# Designing a minibinder for a DUF721 protein

The target is a DUF721 domain-containing protein from Cystobacterineae.

Target sequence: MNVKNERPQGTETVPPPGCEAAVLFEVIWGSLVDLLGTPATATLIRRSLKLAAQNAPELQGISVSRERFEYRLILPPEWRDGTIGTLDGLRAVARELQPLLQELTGPVVVRRLRGIPEVERCRLFPPEDAS

Starting binder: SESIKEKFKKVLKKLIKLKKDDNGEDDAEKYDKAKKLIKDFINSFFEGLPDDDFDDKVLKLLKKYLKKLFELLEIFLERRERRRRR

In silico complex, binder last:
């Protein structure tokens, strides 16, 4: 058990670019909740999942549960263990989410997501001047 | 019984007043308050709606009101960043 943060399981499941898909998804979820609140975030994420899952089967099993205003993002275990393909699934969700956010809020929310270092490193929301 | 339109007018007035207030709050504090006002409006919107999937109807209603509120929020964000652009 070595260790620690820099290589918790290091020799076998080193994530590429430094972040797991589950961590990134949860970071995006939390930032959306901070700006829009949980119900609207759940609505946008459910819609983005529905749209992206048409061509991204790795998104099966992701859900947004709802219990008395306590919406939660539910990720299957493979999203936390470095399974290949889950980051591409998150990119598919982000591609559907970005235009929804731009339509609803203009550039503010997408710009906020891009300001998150992990999100920027993984290029989940390409710069607005390209869109 | 207050309609969504009346709730929108209230949050808009509060944002405009917050933008004009010069009560010693720094710009980061005003930005955080503006975020909370917008988030509270959004949450109150969902309190009045059924528990169904809110795809098109909810997004259409949010689109009608949120764009203006986030245009105002952008002003608070730009002030927090202190006029590096206008």
């Amino acid at each position: 058990m070595n260790v620690k943060n820099e290589r918790p399981q290091g020799t076998e499941t080193v994530p590429p670019p430094g972040c797991e898909a589950a961590v990134l998804f949860e970071v995006i979820w939390g930032s959306l909740v901070d700006l829009l609140g949980t119900p609207a975030t759940a609505t946008l994420i459910r819609r983005s999942l529905k749209l992206a899952a048409q061509n991204a089967p790795e998104l099966q099993g992701i859900s947004v549960s709802r219990e008395r205003f306590e919406y939660r993002l539910i990720l299957p275990p493979e999203w936390r263990d470095g399974t290949i393909g889950t980051l591409d699934g998150l990119r598919a969700v982000a591609r559907e989410l970005q235009p929804l956010l731009q339509e609803l809020t203009g550039p503010v929310v997408v710009r906020r997501l891009r300001g998150i270092p992990e999100v920027e490193r993984c290029r989940l929301f390409p710069p607005e001047d390209a869109s | 019984s207050e309609s969504i339109k009346e709730k929108f007018k209230k949050v808009l007035k509060k944002l405009i007043k917050l933008k004009k207030d010069d009560n010693g709050e720094d710009d980061a504090e005003k930005y955080d308050k503006a975020k909370k006002l917008i988030k509270d409006f959004i949450n109150s919107f969902f309190e009045g709606l059924p528990d169904d999937d809110f795809d098109d109807k909810v997004l259409k209603l949010l689109k009608k009101y949120l764009k203006k509120l986030f245009e105002l929020l952008e002003i608070f964000l730009e002030r927090r960043e202190r006029r590096r652009r206008r």

All structures and changes in binding described here come from computation, not from measurement.

## p.Asn43Asp

Asn43, in the binder's second helix, only grazes target residues Leu36 to Pro39. What does a negative charge do here?

The variant is about as good a predicted binder as the starting design, which stays the running best. Aspartate brushes the same residues, probably too lightly for its charge to matter.

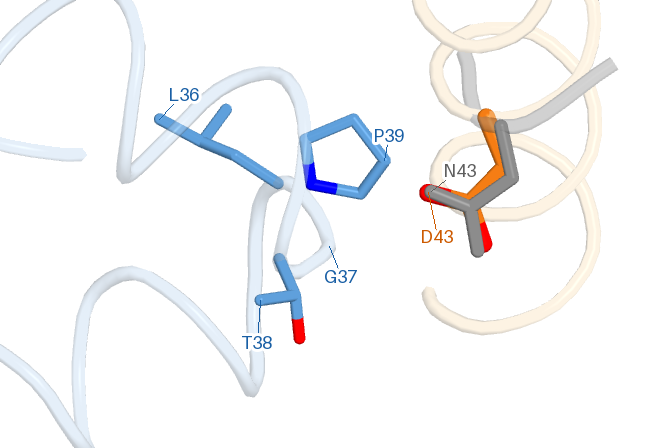
p.Asn43Asp beside target Leu36, Gly37, Thr38 and Pro39, with the old side chain gray, the new one orange and target residues blue. Each close-up shows one of several predicted models, with close polar atoms joined by dashes; the description keeps to bonds found in a majority of the models.

## p.Lys35Leu

Binder Lys35, also in the second helix, forms a salt bridge with target Asp34 and touches Leu35, but lies near the like charge of Arg112. How does uncharged leucine compare?

It gives a far poorer predicted binder. Leucine keeps only the contact with target Leu35. Losing the salt bridge may contribute, though this trial cannot separate charge from shape.

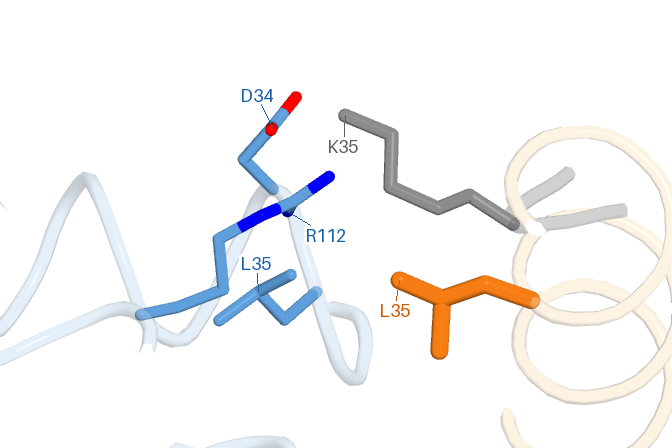
p.Lys35Leu with target Asp34, Leu35 and Arg112.

## p.Phe70Tyr

In the binder's third helix, Phe70 rests against a largely nonpolar patch of target Leu36, Thr105, Val108 and Val109. What follows from adding a hydroxyl?

This design is a better predicted binder and becomes the running best. Tyrosine keeps the ring's contacts and hydrogen-bonds to the backbone of target Leu35, likely adding a polar anchor without sacrificing packing.

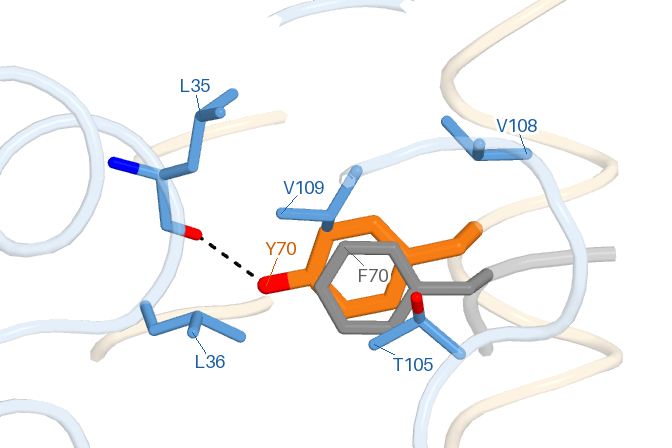
p.Phe70Tyr among target Leu35, Leu36, Thr105, Val108 and Val109.

## p.Ile42Leu and p.Tyr70Arg

Binder Ile42 and Tyr70 both lean on target Leu36, and the tyrosine also covers the surrounding patch. How do leucine and arginine serve in their places?

Together they make a far poorer predicted binder. The pose shifts, Leu42 hardly reaches target Leu36, and Arg70 retains only target Thr105. A charged chain probably suits this greasy surface badly, but either replacement could contribute.

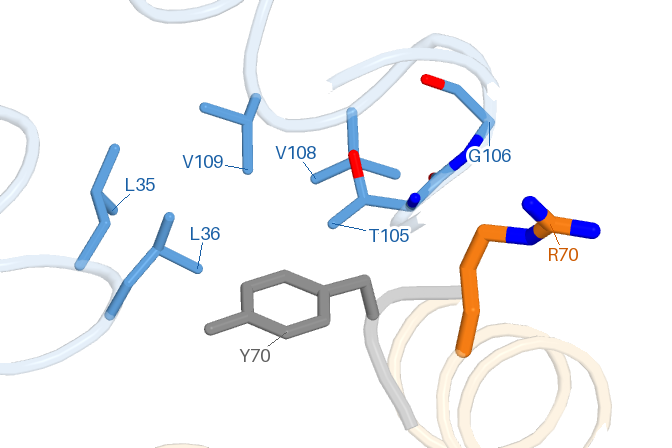
p.Tyr70Arg near target Leu35, Leu36, Thr105, Val108 and Val109.

## p.Lys63Val and p.Lys67Met

Along the binder's third helix, Lys63 touches target Glu103 and Leu104, while Lys67 meets Thr105 and Gly106. What if both become nonpolar?

The result is a far poorer predicted binder. Met67 keeps its predecessor's contacts, whereas Val63 touches only target Glu103. Removing positive charge near that glutamate may be costly, although neither replacement is tested alone.

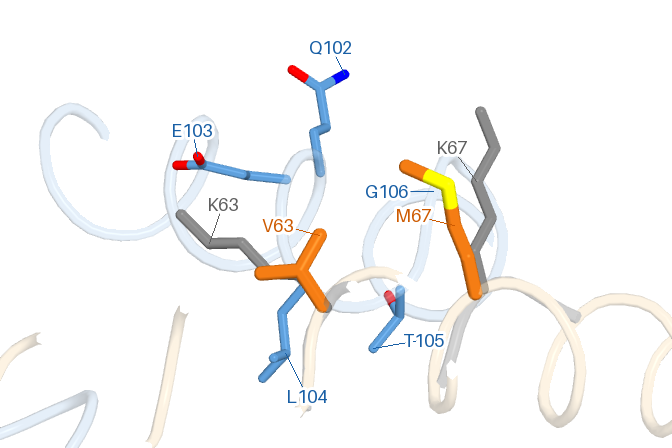
p.Lys63Val and p.Lys67Met beside target residues Gln102 to Gly106.

## p.Ile42Glu

Binder Ile42 makes a nonpolar contact with target Leu36. What happens with glutamate there?

The variant is a far poorer predicted binder, and it cannot be placed reliably on the target. A plausible cause is the cost of burying a charge against leucine, which offers nothing to replace the lost water.

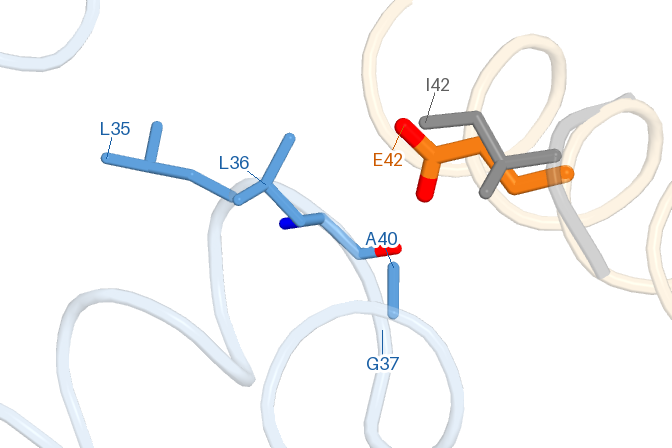
p.Ile42Glu, laid onto the earlier design's pose, with target Leu35, Leu36, Gly37 and Ala40.

## p.Asn43Met and p.Glu74Gln

In the running best, binder Asn43 touches target Pro39, and binder Glu74 lies against target Val108 while pairing with Arg111. How do methionine and glutamine fare?

They yield a better predicted binder, and both are carried forward in the new running best. Met43 stays on target Pro39 and Gln74 on Val108, without the salt bridge. Elsewhere, binder Asp55 gains a bridge to target Arg46. Methionine may suit proline's nonpolar ring, but the credit cannot be divided.

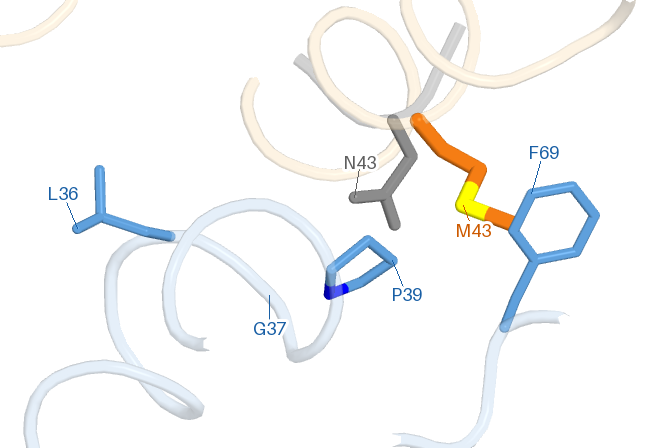
p.Asn43Met near target Leu36, Gly37, Pro39 and Phe69.

## p.Leu77Gln

Farther along the binder's third helix, Leu77 rests against target Arg112. What does polar glutamine make of this neighbor?

It produces a poorer predicted binder. Gln77 finds no lasting contact with the target. Arginine has a hydrocarbon stem as well as a charged tip, and leucine probably packs against it more effectively.

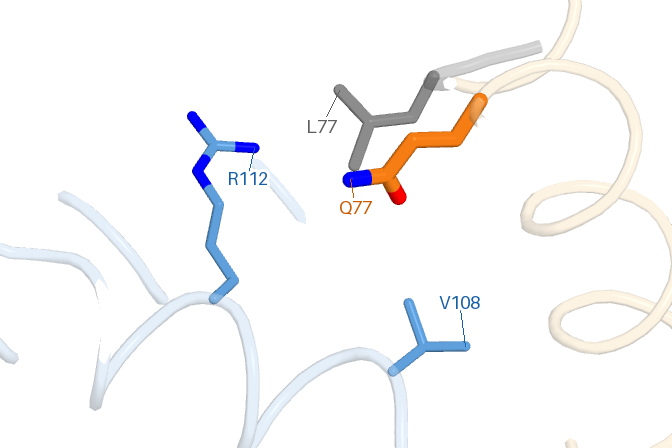
p.Leu77Gln with target Val108 and Arg112.

## p.Lys35His and p.Leu77Asn

Binder Lys35 pairs with target Asp34, and binder Leu77 touches target Arg112. What comes of putting histidine and asparagine at these sites?

This combination is a far poorer predicted binder. His35 touches target Leu35 instead of Asp34, Asn77 merely skims target Arg111, and binder Tyr70 loses its hydrogen bond. The damage may be spread across these sites.

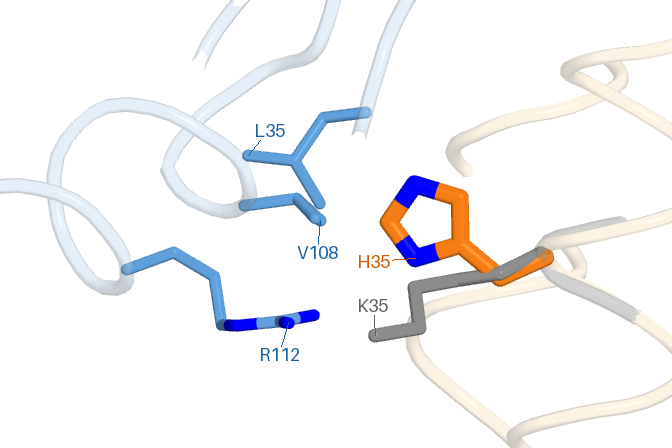
p.Lys35His with target Leu35, Val108 and Arg112, the old binder laid onto the new pose.

## p.Leu62Phe

Leu62, in the binder's third helix, spans target Ala40 and Leu104. How does a larger nonpolar side chain fit?

Phenylalanine makes the design a poorer predicted binder. It keeps target Leu104 but loses Ala40, suggesting that a flat, rigid ring matches this space less well than branched leucine.

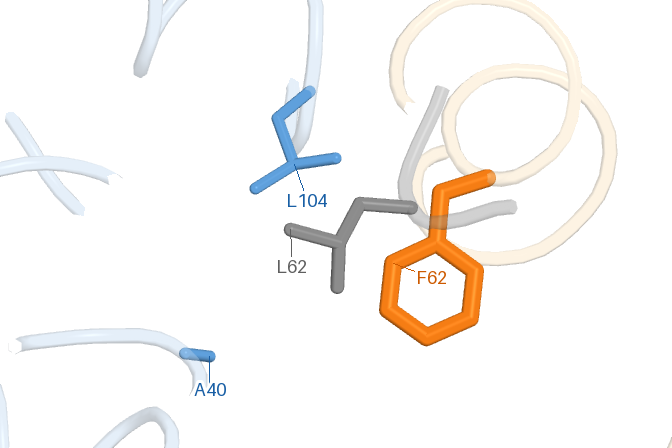
p.Leu62Phe with target Ala40 and Leu104.

## p.Lys35Arg

This trial keeps a positive charge where binder Lys35 meets target Asp34. Are lysine and arginine interchangeable here?

The arginine variant is a far poorer predicted binder. Yet Arg35 keeps the salt bridge, hydrogen-bonds to the backbone of target Asp34 and touches Leu35. Binder Lys39 loses its own bond to that backbone, so arginine may be displacing a useful neighbor. The salt bridge alone is evidently not enough.

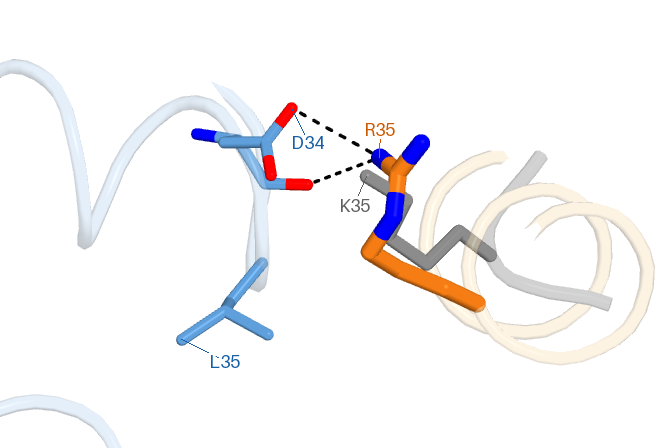
p.Lys35Arg beside target Asp34 and Leu35.

## p.Lys35Leu and p.Ile42Leu

Binder Lys35 contacts target Asp34, and binder Ile42 contacts target Leu36. What does leucine at both positions do?

The pair gives a poorer predicted binder. Binder Leu42 preserves the contact with target Leu36, while the leucine at position 35 trades target Asp34 for Leu35. The drop is smaller than with p.Lys35Leu alone, but the background differs, so Leu42 cannot be credited with softening it.

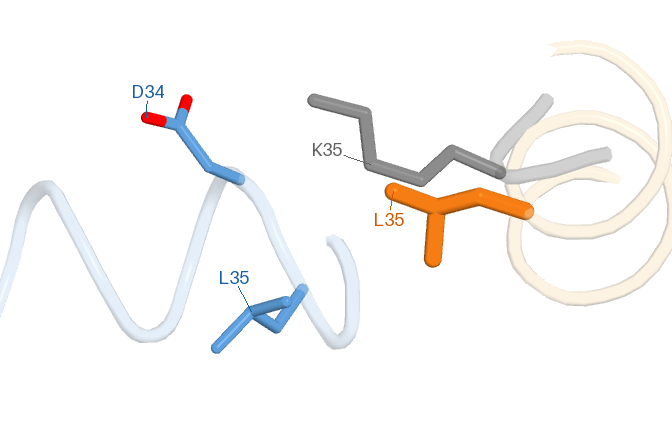
p.Lys35Leu next to target Asp34 and Leu35.

## p.Tyr70Asp

Binder Tyr70 bonds to the backbone of target Leu35 and covers the patch around Leu36 and Val109. How does aspartate behave there?

With it, the design is a far poorer predicted binder, and no dependable bound arrangement emerges. Short, charged aspartate probably can neither fill the ring's space nor tolerate its nonpolar surroundings.

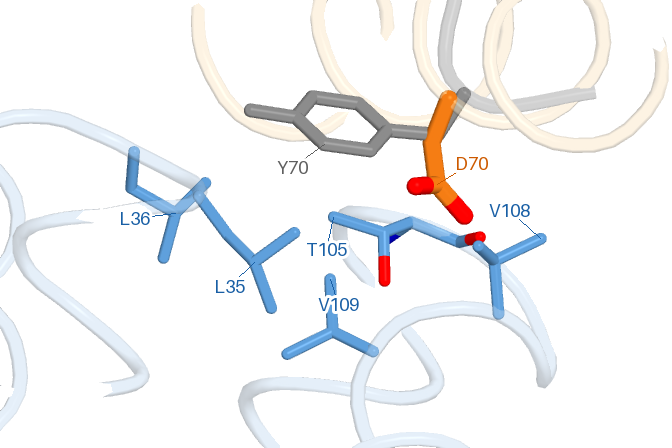
p.Tyr70Asp, laid onto the earlier design's pose, among target Leu35, Leu36, Thr105, Val108 and Val109.

## p.Asp55Asn

Early in the binder's third helix, Asp55 touches target Thr43 and pairs with Arg46. How much does its charge matter?

The variant is neither a better nor a poorer predicted binder to any clear degree, so the running best stands. Asn55 hydrogen-bonds to target Thr43 and Tyr71, while binder Asp52 takes over the bridge to target Arg46. These gains may offset the loss.

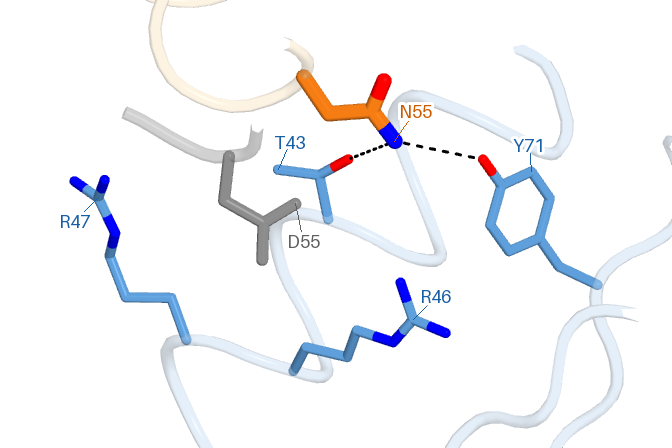
p.Asp55Asn with target Thr43, Arg46, Arg47 and Tyr71.

## p.Lys35Tyr and p.Lys39Phe

Binder Lys35 pairs with target Asp34, while binder Lys39 bonds to that residue's backbone and lies along Leu35 to Gly37. What do aromatic rings do in their place?

A poorer predicted binder results. Tyr35 hydrogen-bonds to the backbone of target Leu35, and Phe39 still lies along Leu35 to Gly37, but neither engages Asp34. That loss is a possible cause, with each replacement's share unknown.

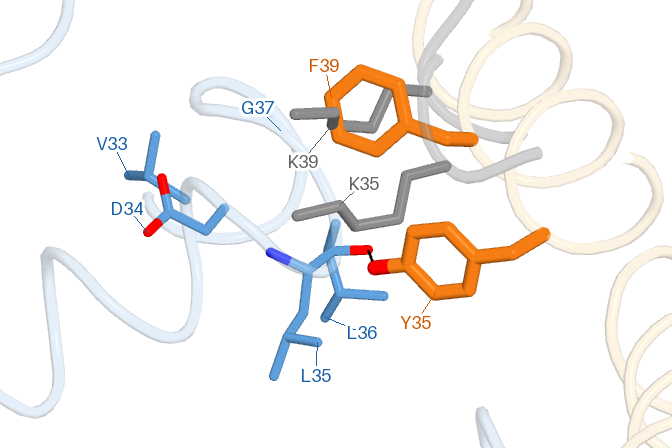
p.Lys35Tyr and p.Lys39Phe along target residues Val33 to Gly37.

## p.Lys35Glu and p.Phe76Leu

Binder Lys35 forms its salt bridge with target Asp34, whereas binder Phe76 has no regular contact with the target. What happens when the first reverses charge and the second shrinks?

This is about as good a predicted binder as the running best, which is retained. Glu35 touches target Leu35 and pairs with Arg112, while Leu76 stays clear of the interface. The new bridge may compensate for the old, although an indirect effect of Leu76 remains possible.

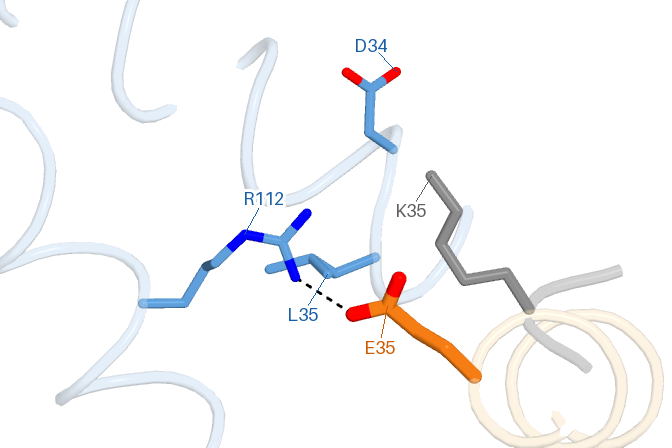
p.Lys35Glu with target Asp34, Leu35 and Arg112.

## p.Leu59His

Leu59, in the binder's third helix, nestles against target Thr43 and Arg47. How does a polar ring compare?

Histidine makes a far poorer predicted binder. It leaves those partners and hydrogen-bonds to target Glu103, which loses its salt bridge with binder Lys63. The new bond probably fails to repay the lost packing and charge pairing.

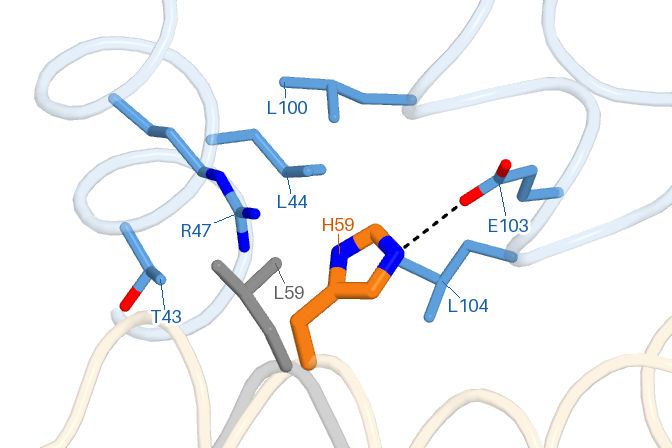
p.Leu59His among target Thr43, Leu44, Arg47, Leu100, Glu103 and Leu104.

## p.Asp55Asn and p.Tyr70Phe

Binder Asp55 meets target Thr43 and Arg46, and binder Tyr70 bonds to the backbone of target Leu35. What follows when one loses its charge and the other its hydroxyl?

The design is a far poorer predicted binder. Phe70 keeps most of the packing but lacks the hydrogen bond, and Asn55 now makes no persistent contact. Since p.Asp55Asn alone changes little, the hydroxyl is the likelier cause, in agreement with the earlier gain from tyrosine.

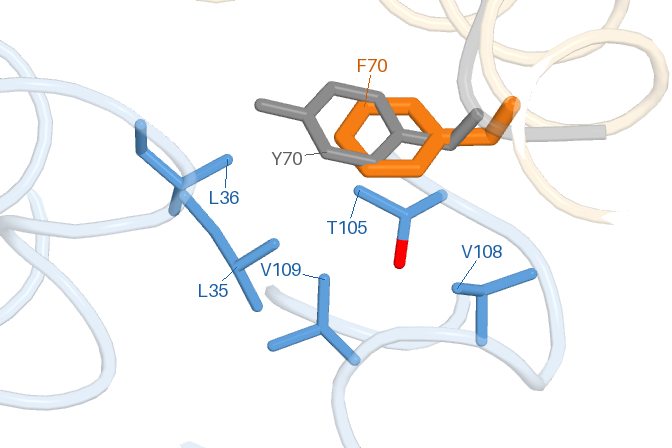
p.Tyr70Phe among target Leu35, Leu36, Thr105, Val108 and Val109.

## The resulting design

The overall best carries p.Asn43Met, p.Phe70Tyr and p.Glu74Gln. It is a far better predicted binder than the starting design, and its interface is modelled with confidence.

Final binder: SESIKEKFKKVLKKLIKLKKDDNGEDDAEKYDKAKKLIKDFIMSFFEGLPDDDFDDKVLKLLKKYLKKLYELLQIFLERRERRRRR

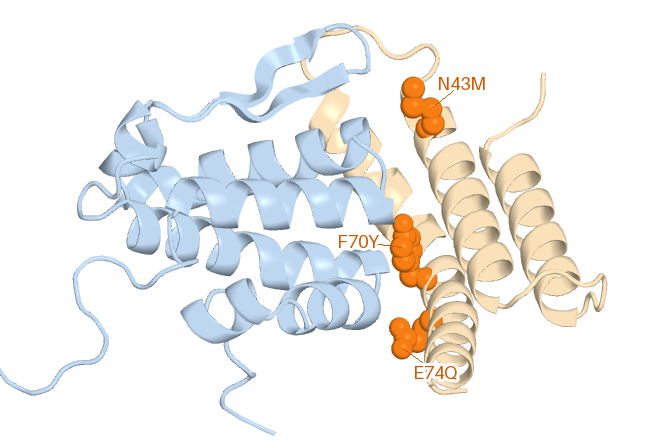
The whole final complex, with the target pale blue, the binder pale orange and side chains that differ from the start as orange spheres.

## What the predictions favor for this target

The predictions favor tyrosine at binder position 70, with its ring against target Leu36, Thr105, Val108 and Val109 and its hydroxyl at the Leu35 backbone. They also favor branched nonpolar side chains: binder Ile42 against target Leu36, Leu59 against Thr43 and Arg47, Leu62 between Ala40 and Leu104, and Leu77 against Arg112. Binder Met43 and Gln74 are favored as a pair.

Around this packing, they favor lysine at binder positions 35 and 39 near target Asp34, and at 63 and 67 near Glu103 to Gly106, though only position 35 is tested alone. Glutamate there, reaching target Arg112, appears a workable alternative, and binder position 55 accepts aspartate or asparagine.

The changes to avoid are charges at binder positions 42 and 70, polar replacements at 59 and 77, a bulky ring at 62, and leucine or arginine at 35.